Client: The target is a glyoxalase-like domain-containing protein from Pseudomonadota.

Target sequence: MPLHPKPGAVLFGKDLPRLARFYSQLANLSITLEENRLMVLESDSFQLVLHALPPAVAKKLVIDSPPKLRTDLPLKLVLPVASLALARQQASELGGGLNPLDQQWQARNFSACDGFDPEGNVLQFREDAPAQN

Starting antibody Fv: VH: EVQLVESGGGVVQPGGSLRLSCAASGFDFSEYVMSWIRQAPGKGLEWVSGIRISGDYSYYRDSVKGRFTISRDNSRKTLYLQMNSLRAEDTAVYYCARAGSDDLYDWTLEYWGQGTTVTVSS VL: DIVMTQTPLSLPVTPGEPASISCRSNQDVRNVDGVYDLEWYLQKPGQSPRLLIYKLSERFSGVPDRFSGSGAGTDFTLRISRVEAEDVGVYYCMQTFRTPYTFGQGTKVDIK

Predicted complex (target, then binder):
């Protein structure tokens, strides 16, 4: 039974269109709202709100290529992907990345690999384990 | 001091093409979103197109989508507008404008060029 | 598209007297932070437009304090407290909340 309103997260970022391309393409989220300083991405079960950083904070934030990872945050976003192999290719083209293949691991009913978005936010990608289905 | 200088205007026939340039100086061009605005003779202002700092994202009014392409070359500090399939109603003075300070989401038109004239007539 | 409607379209003024221009939007132009993405521009005869007011009520650098912006909901006003001869020209409101960004039709301010 789905929850309403959906569970979700708010991600504060500097370049919202770039973040939106990354998350929509890798995690199969649809852009459902785009307005000044806010974008909303959704699936049937999850809502990701991309919110612009305050201008003073955004001005001081320098995002390298590849970005410096923000590993000291107490929370990590976890998102499904159709394929970790495909996500690995797409992530690098979109300014992010997945961790090396030897850091990919198998759980009971999914494979997982950590990675990062174009602004260095660390997250985990999960692929369903269809061989067990 | 902030300066924006448009060029590339002229007279073209309907269906023709024209490329406008806007040379920028006096600020860090790569940190600012930019817009094109036009004004038909005796008419009001009309926003045409805008582009984000990297050039990866651009926006258009509906009447020019598919015909006009905004682009930028940050190393040359130049904004461009490629206009294809021109129509009589595209006849206007075209202004470039620096939109917002270094806030990516502030599209306020803070500084304007002097404009370049495009005339589409047979 | 967000439609911006100005009234009046023509405004004859007497120097030294106040003047007001109304601008209405058909949709909300307040962003997620509660800030109105609404500007006012002036185009003097033979010149490029210049910014007067942004974020509803903030005066741009170098703009005299006789210019002020106000509003609530979808109704916005530019006020000139004491009109001067140099204030003649066409005034435009603009929304920069949602693309395509749109101007009002303009209000031509002339000396009587």
């Amino acid at each position: 039974m789905p929850l309403h309103p959906k569970p979700g997260a708010v991600l504060f970022g500097k370049d919202l269109p770039r973040l939106a391309r990354f998350y929509s393409q890798l995690a199969n989220l649809s852009i459902t709202l785009e307005e000044n300083r806010l974008m909303v991405l959704e699936s049937d079960s999850f809502q990701l709100v991309l919110h612009a950083l305050p201008p003073a904070v955004a001005k001081k934030l320098v995002i390298d290529s590849p970005p410096k990872l923000r590993t000291d945050l107490p929370l990590k976003l976890v998102l499904p992907v159709a394929s970790l192999a495909l996500a690995r290719q797409q992530a690098s083209e979109l300014g992010g990345g997945l961790n090396p293949l030897d850091q990919q691991w198998q759980a009971r009913n999914f494979s997982a690999c950590d990675g990062f978005d174009p602004e260095g936010n660390v997250l985990q990608f999960r692929e369903d384990a269809p061989a067990q289905n | 001091e902030v300066q924006l200088v448009e060029s590339g205007g002229g007279v073209v026939q309907p269906g023709g093409s024209l490329r406008l340039s806007c040379a920028a100086s006096g600020f860090d061009f790569s940190e600012y979103v930019m817009s094109w605005i036009r004004q038909a003779p005796g008419k009001g202002l009309e926003w045409v197109s805008g582009i984000r700092i990297s050039g990866d994202y651009s926006y258009y009014r509906d009447s020019v989508k598919g015909r006009f392409t905004i682009s930028r070359d940050n190393s040359r500090k130049t904004l461009y507008l490629q206009m294809n399939s021109l129509r009589a109603e595209d006849t206007a003075v075209y202004y470039c404008a620096r939109a917002g300070s270094d806030d990516l989401y502030d599209w306020t038109l803070e500084y304007w060029g002097q404009g370049t004239t495009v005339t589409v007539s047979s | 598209d967000i439609v911006m409607t100005q009234t009046p379209l023509s405004l004859p003024v007497t120097p030294g007297e106040p003047a007001s221009i109304s601008c209405r939007s058909n949709q909300d132009v307040r962003n997620v932070d509660g800030v109105y993405d609404l500007e006012w521009y002036l185009q003097k005869p033979g010149q490029s437009p210049r910014l007067l007011i942004y974020k509803l009520s903030e005066r741009f650098s170098g703009v005299p304090d006789r210019f002020s912006g106000s509003g609530a909901g979808t109704d916005f006003t530019l006020r000139i407290s004491r009109v001067e001869a140099e204030d003649v020209g066409v005034y435009y409101c603009m929304q920069t909340f949602r693309t395509p960004y749109t101007f009002g039709q303009g209000t031509k301010v002339d000396i009587k």

All structures and binding effects here are model predictions, not experimental findings.

Client: Numbering each chain sequentially, what happens in the first round, HC Tyr105→Met / LC Asp33→Trp / LC Asp37→Gly?

Consultant: The modelled interaction gets much weaker, and no reliable binding pose emerges. HC Tyr105, in CDR-H3, hydrogen-bonds to the backbone of target Lys14 and Leu16 and rests against Arg37 and Ala52. Methionine has neither its ring nor its hydroxyl. The two CDR-L1 aspartates only graze the target, so losing the tyrosine is a plausible cause, though the mutations aren't separated.

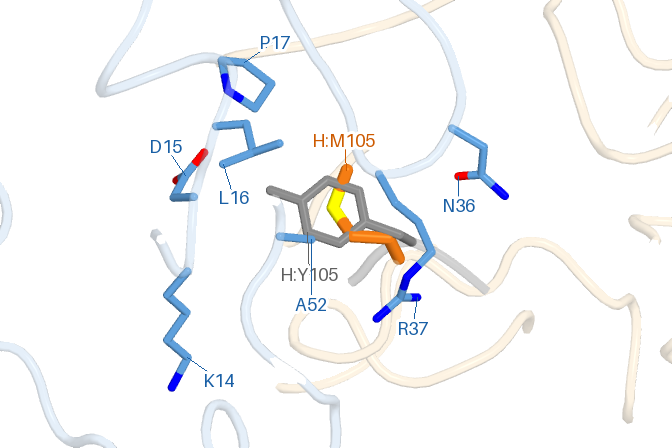
HC Tyr105→Met is overlaid on the earlier pose near target Lys14, Leu16, Arg37 and Ala52, with the old side chain gray, the new one orange and target residues blue. Only one of the repeated predictions is pictured each time, with dashes for its possible hydrogen bonds; some don't hold up in repeat predictions, and the text doesn't count them.

Client: What about HC Tyr57→Met?

Consultant: This mutation makes the modelled interaction far weaker, with no dependable pose. In CDR-H2, Tyr57 lies against Pro17, Arg18 and Arg21 on a target helix and hydrogen-bonds to the Arg18 backbone. A flexible methionine probably covers that patch less well than a flat ring.

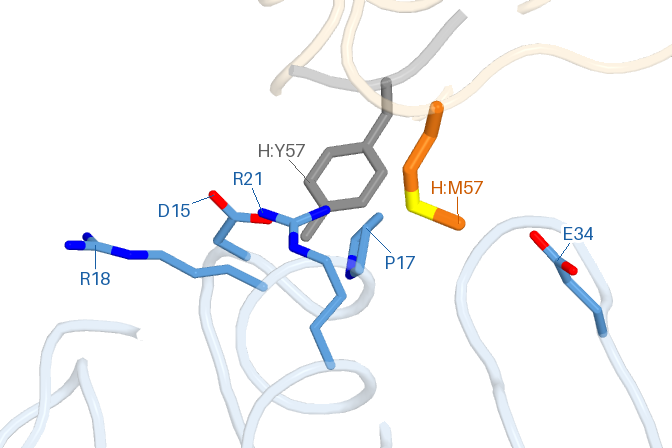
HC Tyr57→Met is shown beside target Pro17, Arg18 and Arg21.

Client: And HC Asp102→Gln / HC Trp107→Leu / LC Phe97→Arg?

Consultant: The result is a weaker modelled interaction. In CDR-L3, Arg97 keeps the backbone hydrogen bond to target Asn36 and swaps packing against Glu35 for a salt bridge. In CDR-H3, Gln102 loses the salt bridge to target Lys59, while position 107 still only brushes Asn36. The new charge pair evidently doesn't carry the combination.

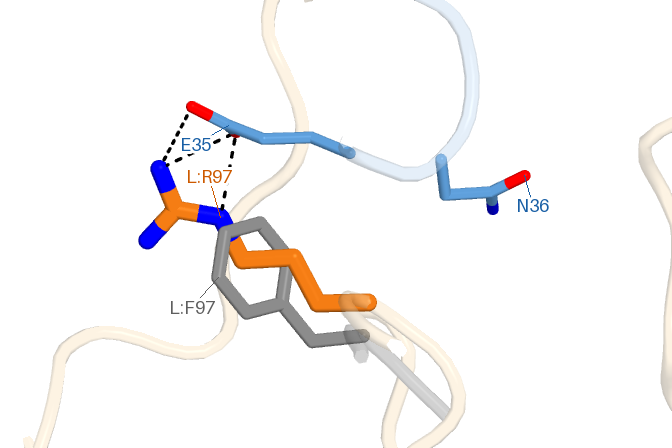
LC Phe97→Arg is shown with target Glu35 and Asn36.

Client: How does LC Phe97→Leu fare?

Consultant: The modelled interaction gets stronger, making this the current lead. Leucine keeps both the Glu35 packing and the Asn36 backbone bond. HC Leu104 now meets target Pro55, and LC Val32 meets Arg37. However, HC Tyr57 loses its hydrogen bond, and HC Asp102 and Asp103 lose their salt bridges. A smaller hydrophobic side chain may sit more comfortably, but the contacts don't clearly explain the gain.

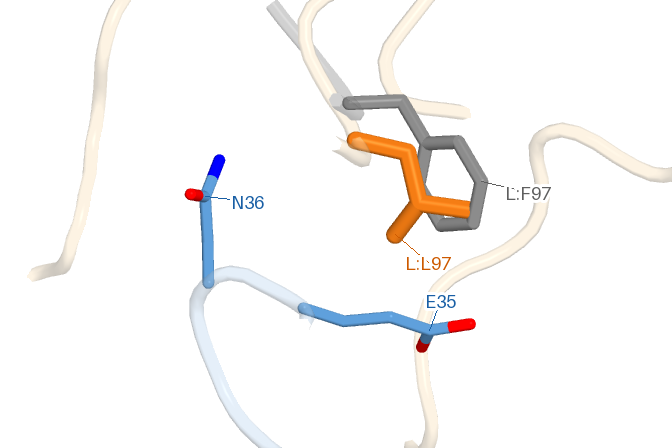
LC Phe97→Leu is shown with target Glu35 and Asn36.

Client: What does HC Tyr57→Gln / LC Asp33→Trp / LC Arg98→Ser do to that lead?

Consultant: It greatly weakens the modelled interaction and leaves the pose uncertain. The ring on the target helix goes, along with two salt bridges in the current lead: LC Asp33 to target Arg37, and LC Arg98 to target Glu35. Any of these losses could matter.

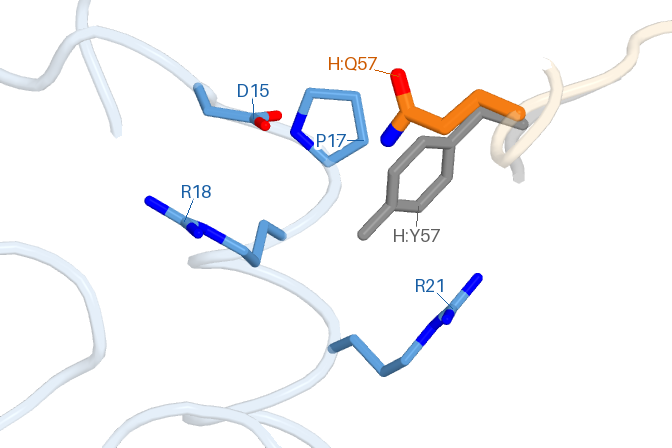
HC Tyr57→Gln is overlaid on the earlier pose near target Pro17, Arg18 and Arg21.

Client: How about HC Trp107→Leu / LC Asp37→His?

Consultant: The modelled interaction comes out much weaker. Both original residues barely reach target Asn36. His37 now touches and hydrogen-bonds to it, while Leu107 makes no lasting contact. Elsewhere, HC Tyr57 trades Arg18 and Arg21 for Glu34, and HC Tyr105 loses its bond to Leu16. The new contacts seem to come at the expense of the fit along the helix.

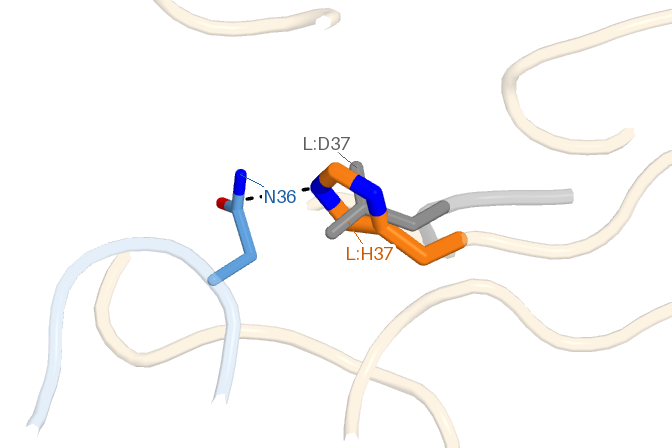
LC Asp37→His is shown next to target Asn36.

Client: What follows from HC Tyr59→Ser / LC Arg98→Ile / LC Tyr101→His?

Consultant: A far weaker modelled interaction, without a credible pose. Isoleucine cannot replace LC Arg98's salt bridge to target Glu35, and histidine may be too short to reproduce LC Tyr101's hydrogen bond and packing with Asn36. HC Tyr59 only skims Pro17 and Glu34. The individual effects are unresolved.

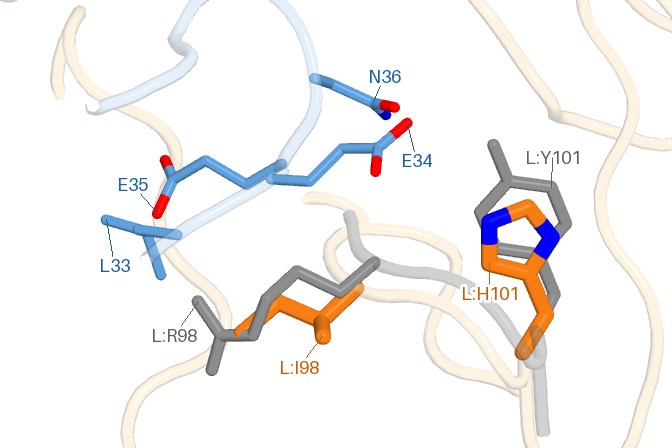
LC Arg98→Ile and LC Tyr101→His are shown near target Glu35 and Asn36.

Client: And LC Thr96→Ser by itself?

Consultant: The modelled interaction gets weaker. This CDR-L3 position binds target Asn36 through its backbone, and serine keeps that bond, so the contacts don't account for the loss of a methyl group mattering.

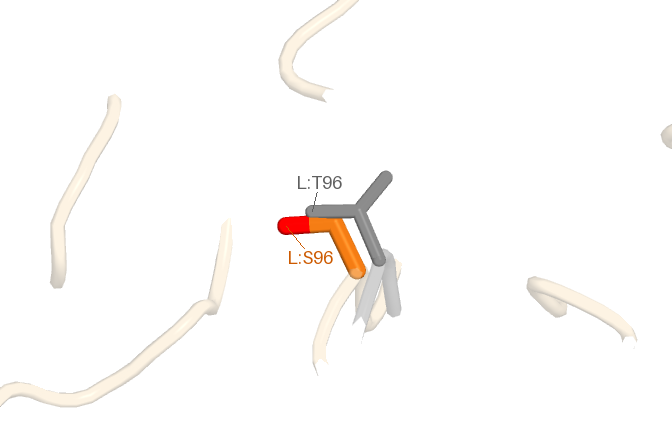
LC Thr96→Ser is shown, with no target residue close enough to be drawn.

Client: What about LC Leu97→Ala?

Consultant: Here the modelled interaction weakens sharply, and no convincing pose remains. Alanine could still offer a backbone bond to target Asn36, but has little surface to lay against Glu35. Since leucine also outperforms phenylalanine, a medium-sized side chain appears to fit best.

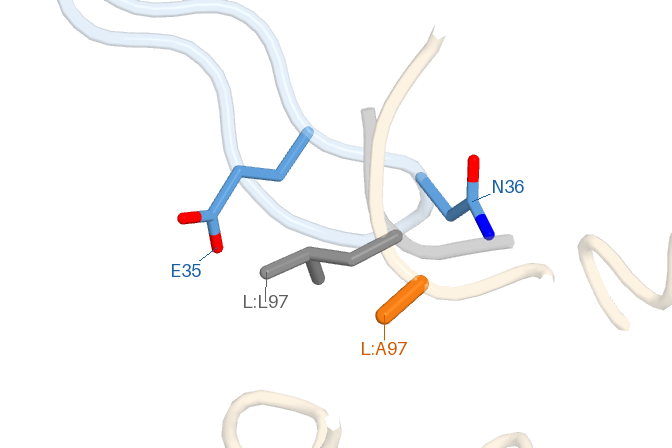
LC Leu97→Ala is shown with target Glu35 and Asn36.

Client: How does the round with HC Tyr57→Glu / HC Tyr59→Phe go?

Consultant: It gives a weaker modelled interaction. Glu57 forms a salt bridge with target Arg21, but gives up the ring's packing and sits near the like-charged Glu34. Phe59 just grazes Glu34. HC Asp102 and Asp103 regain their salt bridges, while HC Leu104 leaves Pro55. Charge pairing seems a poor substitute for covering the helix.

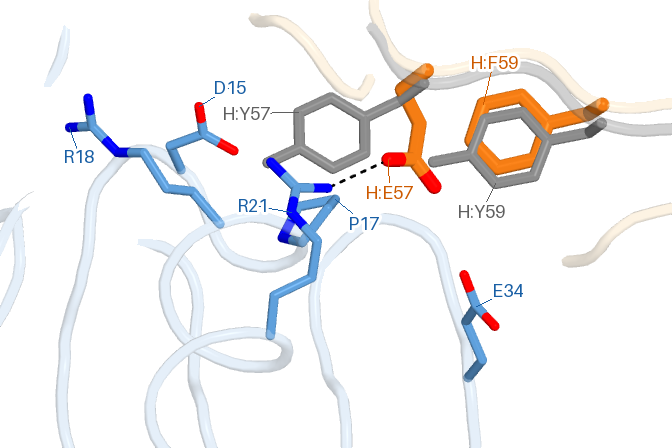
HC Tyr57→Glu and HC Tyr59→Phe are shown near target Pro17, Arg18, Arg21 and Glu34.

Client: And HC Val33→Asn / HC Tyr57→Phe?

Consultant: The modelled interaction strengthens, and both mutations join the current lead. Phe57 still covers target Pro17, Arg18 and Arg21, suggesting that the ring matters more than the hydroxyl. Position 33, in CDR-H1, has no steady target contact before or after. HC Asp103 pairs with Arg37 again, and HC Leu104 moves from Pro55 to Asp15, although HC Asp56 also nears that acid and HC Tyr105 leaves Ala52. Neither mutation can be credited alone.

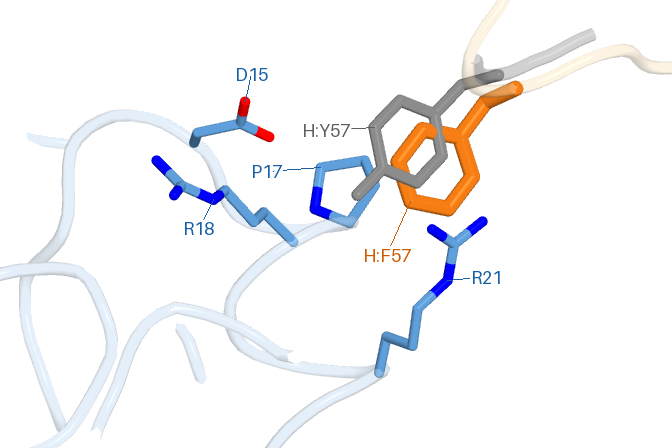
HC Tyr57→Phe is shown beside target Pro17, Arg18 and Arg21.

Client: What happens with HC Tyr59→Ile / HC Asp103→Thr / LC Asp33→Tyr?

Consultant: The modelled interaction becomes far weaker, with no trustworthy pose. HC Asp103 and LC Asp33 both form salt bridges with target Arg37, and their replacements are neutral. Removing both partners is a likely cause, though losing the peripheral ring at HC 59 may contribute.

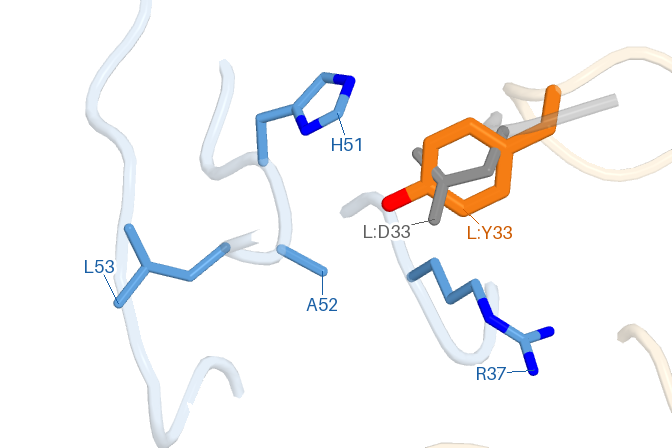
LC Asp33→Tyr is shown near target Arg37, His51 and Ala52.

Client: How about HC Ile53→Gly / HC Leu104→Ile / LC Thr96→Ser?

Consultant: Together they make the modelled interaction stronger and become the current lead. Ile104 touches target Asp15 as leucine did, Ser96 keeps the Asn36 backbone bond, and position 53 in CDR-H2 stays without steady contact. These unchanged contacts don't explain the gain. Ser96 alone was unfavorable earlier, so either the HC mutations outweigh it or its effect depends on context.

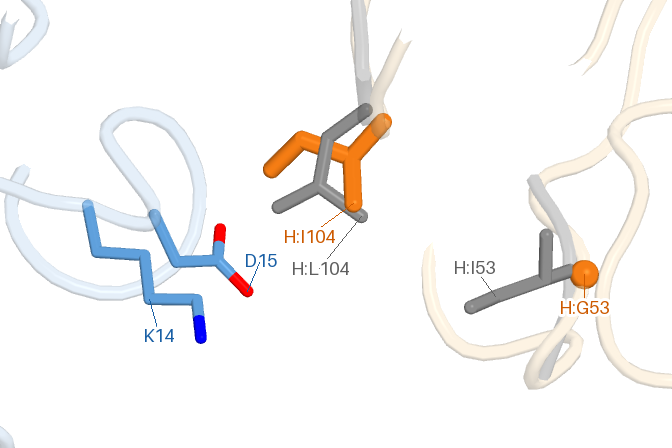
HC Leu104→Ile and HC Ile53→Gly are shown with target Lys14 and Asp15.

Client: And HC Tyr59→Glu?

Consultant: That leaves the modelled interaction much weaker. Tyrosine only skims target Pro17 and Glu34, but glutamate puts a negative charge beside Glu34. HC Phe57 loses Arg18 and Arg21, and HC Asp56 loses its backbone bond to Arg21. Repulsion probably displaces CDR-H2, and a new contact between HC Asp103 and Pro55 doesn't compensate.

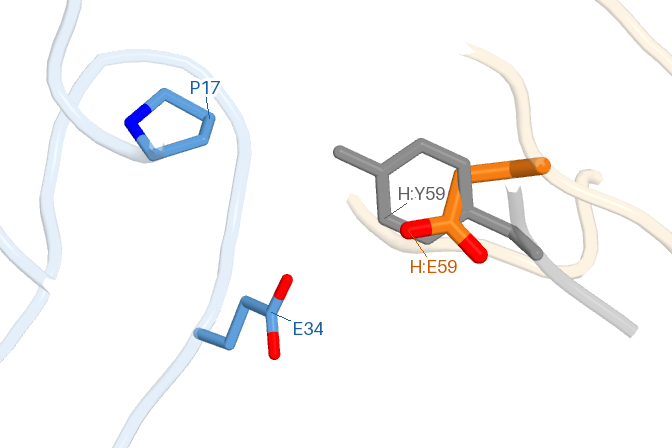
HC Tyr59→Glu is shown near target Pro17 and Glu34.

Client: Which design is best overall?

Consultant: The one carrying HC Val33→Asn / HC Ile53→Gly / HC Tyr57→Phe / HC Leu104→Ile / LC Thr96→Ser / LC Phe97→Leu. Its modelled interaction is far stronger than the starting design's, and its pose is predicted with confidence.

Its sequence is: VH: EVQLVESGGGVVQPGGSLRLSCAASGFDFSEYNMSWIRQAPGKGLEWVSGIRGSGDFSYYRDSVKGRFTISRDNSRKTLYLQMNSLRAEDTAVYYCARAGSDDIYDWTLEYWGQGTTVTVSS VL: DIVMTQTPLSLPVTPGEPASISCRSNQDVRNVDGVYDLEWYLQKPGQSPRLLIYKLSERFSGVPDRFSGSGAGTDFTLRISRVEAEDVGVYYCMQSLRTPYTFGQGTKVDIK

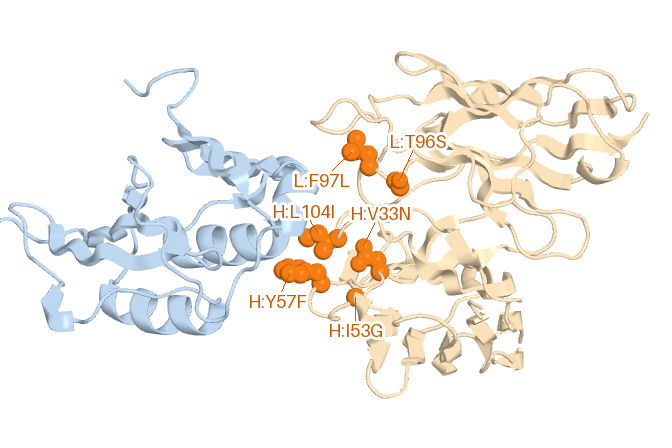
The final complex is shown with the target pale blue, the binder pale orange and side chains that differ from the start as orange spheres.

Client: So what does this target want from a binder?

Consultant: The predictions favor an aromatic ring at HC 57 over target Pro17, Arg18 and Arg21, and leucine at LC 97 against Glu35, with backbone bonds from LC 96 and 97 to Asn36.

They also support keeping HC Tyr105 against the Lys14 and Leu16 backbone, LC Tyr101 at Asn36, acids at HC 103 and LC 33 around Arg37, and LC Arg98 opposite Glu35, though these were only changed in combinations. In the best model, HC Arg52 and Ile104 also meet Asp15, while LC Val32 covers Arg37, Leu38 and His51.

The predictions argue against losing the ring at HC 57, shrinking LC 97 to alanine, placing acids near target Glu34, or adding polar contacts at the cost of packing on the helix.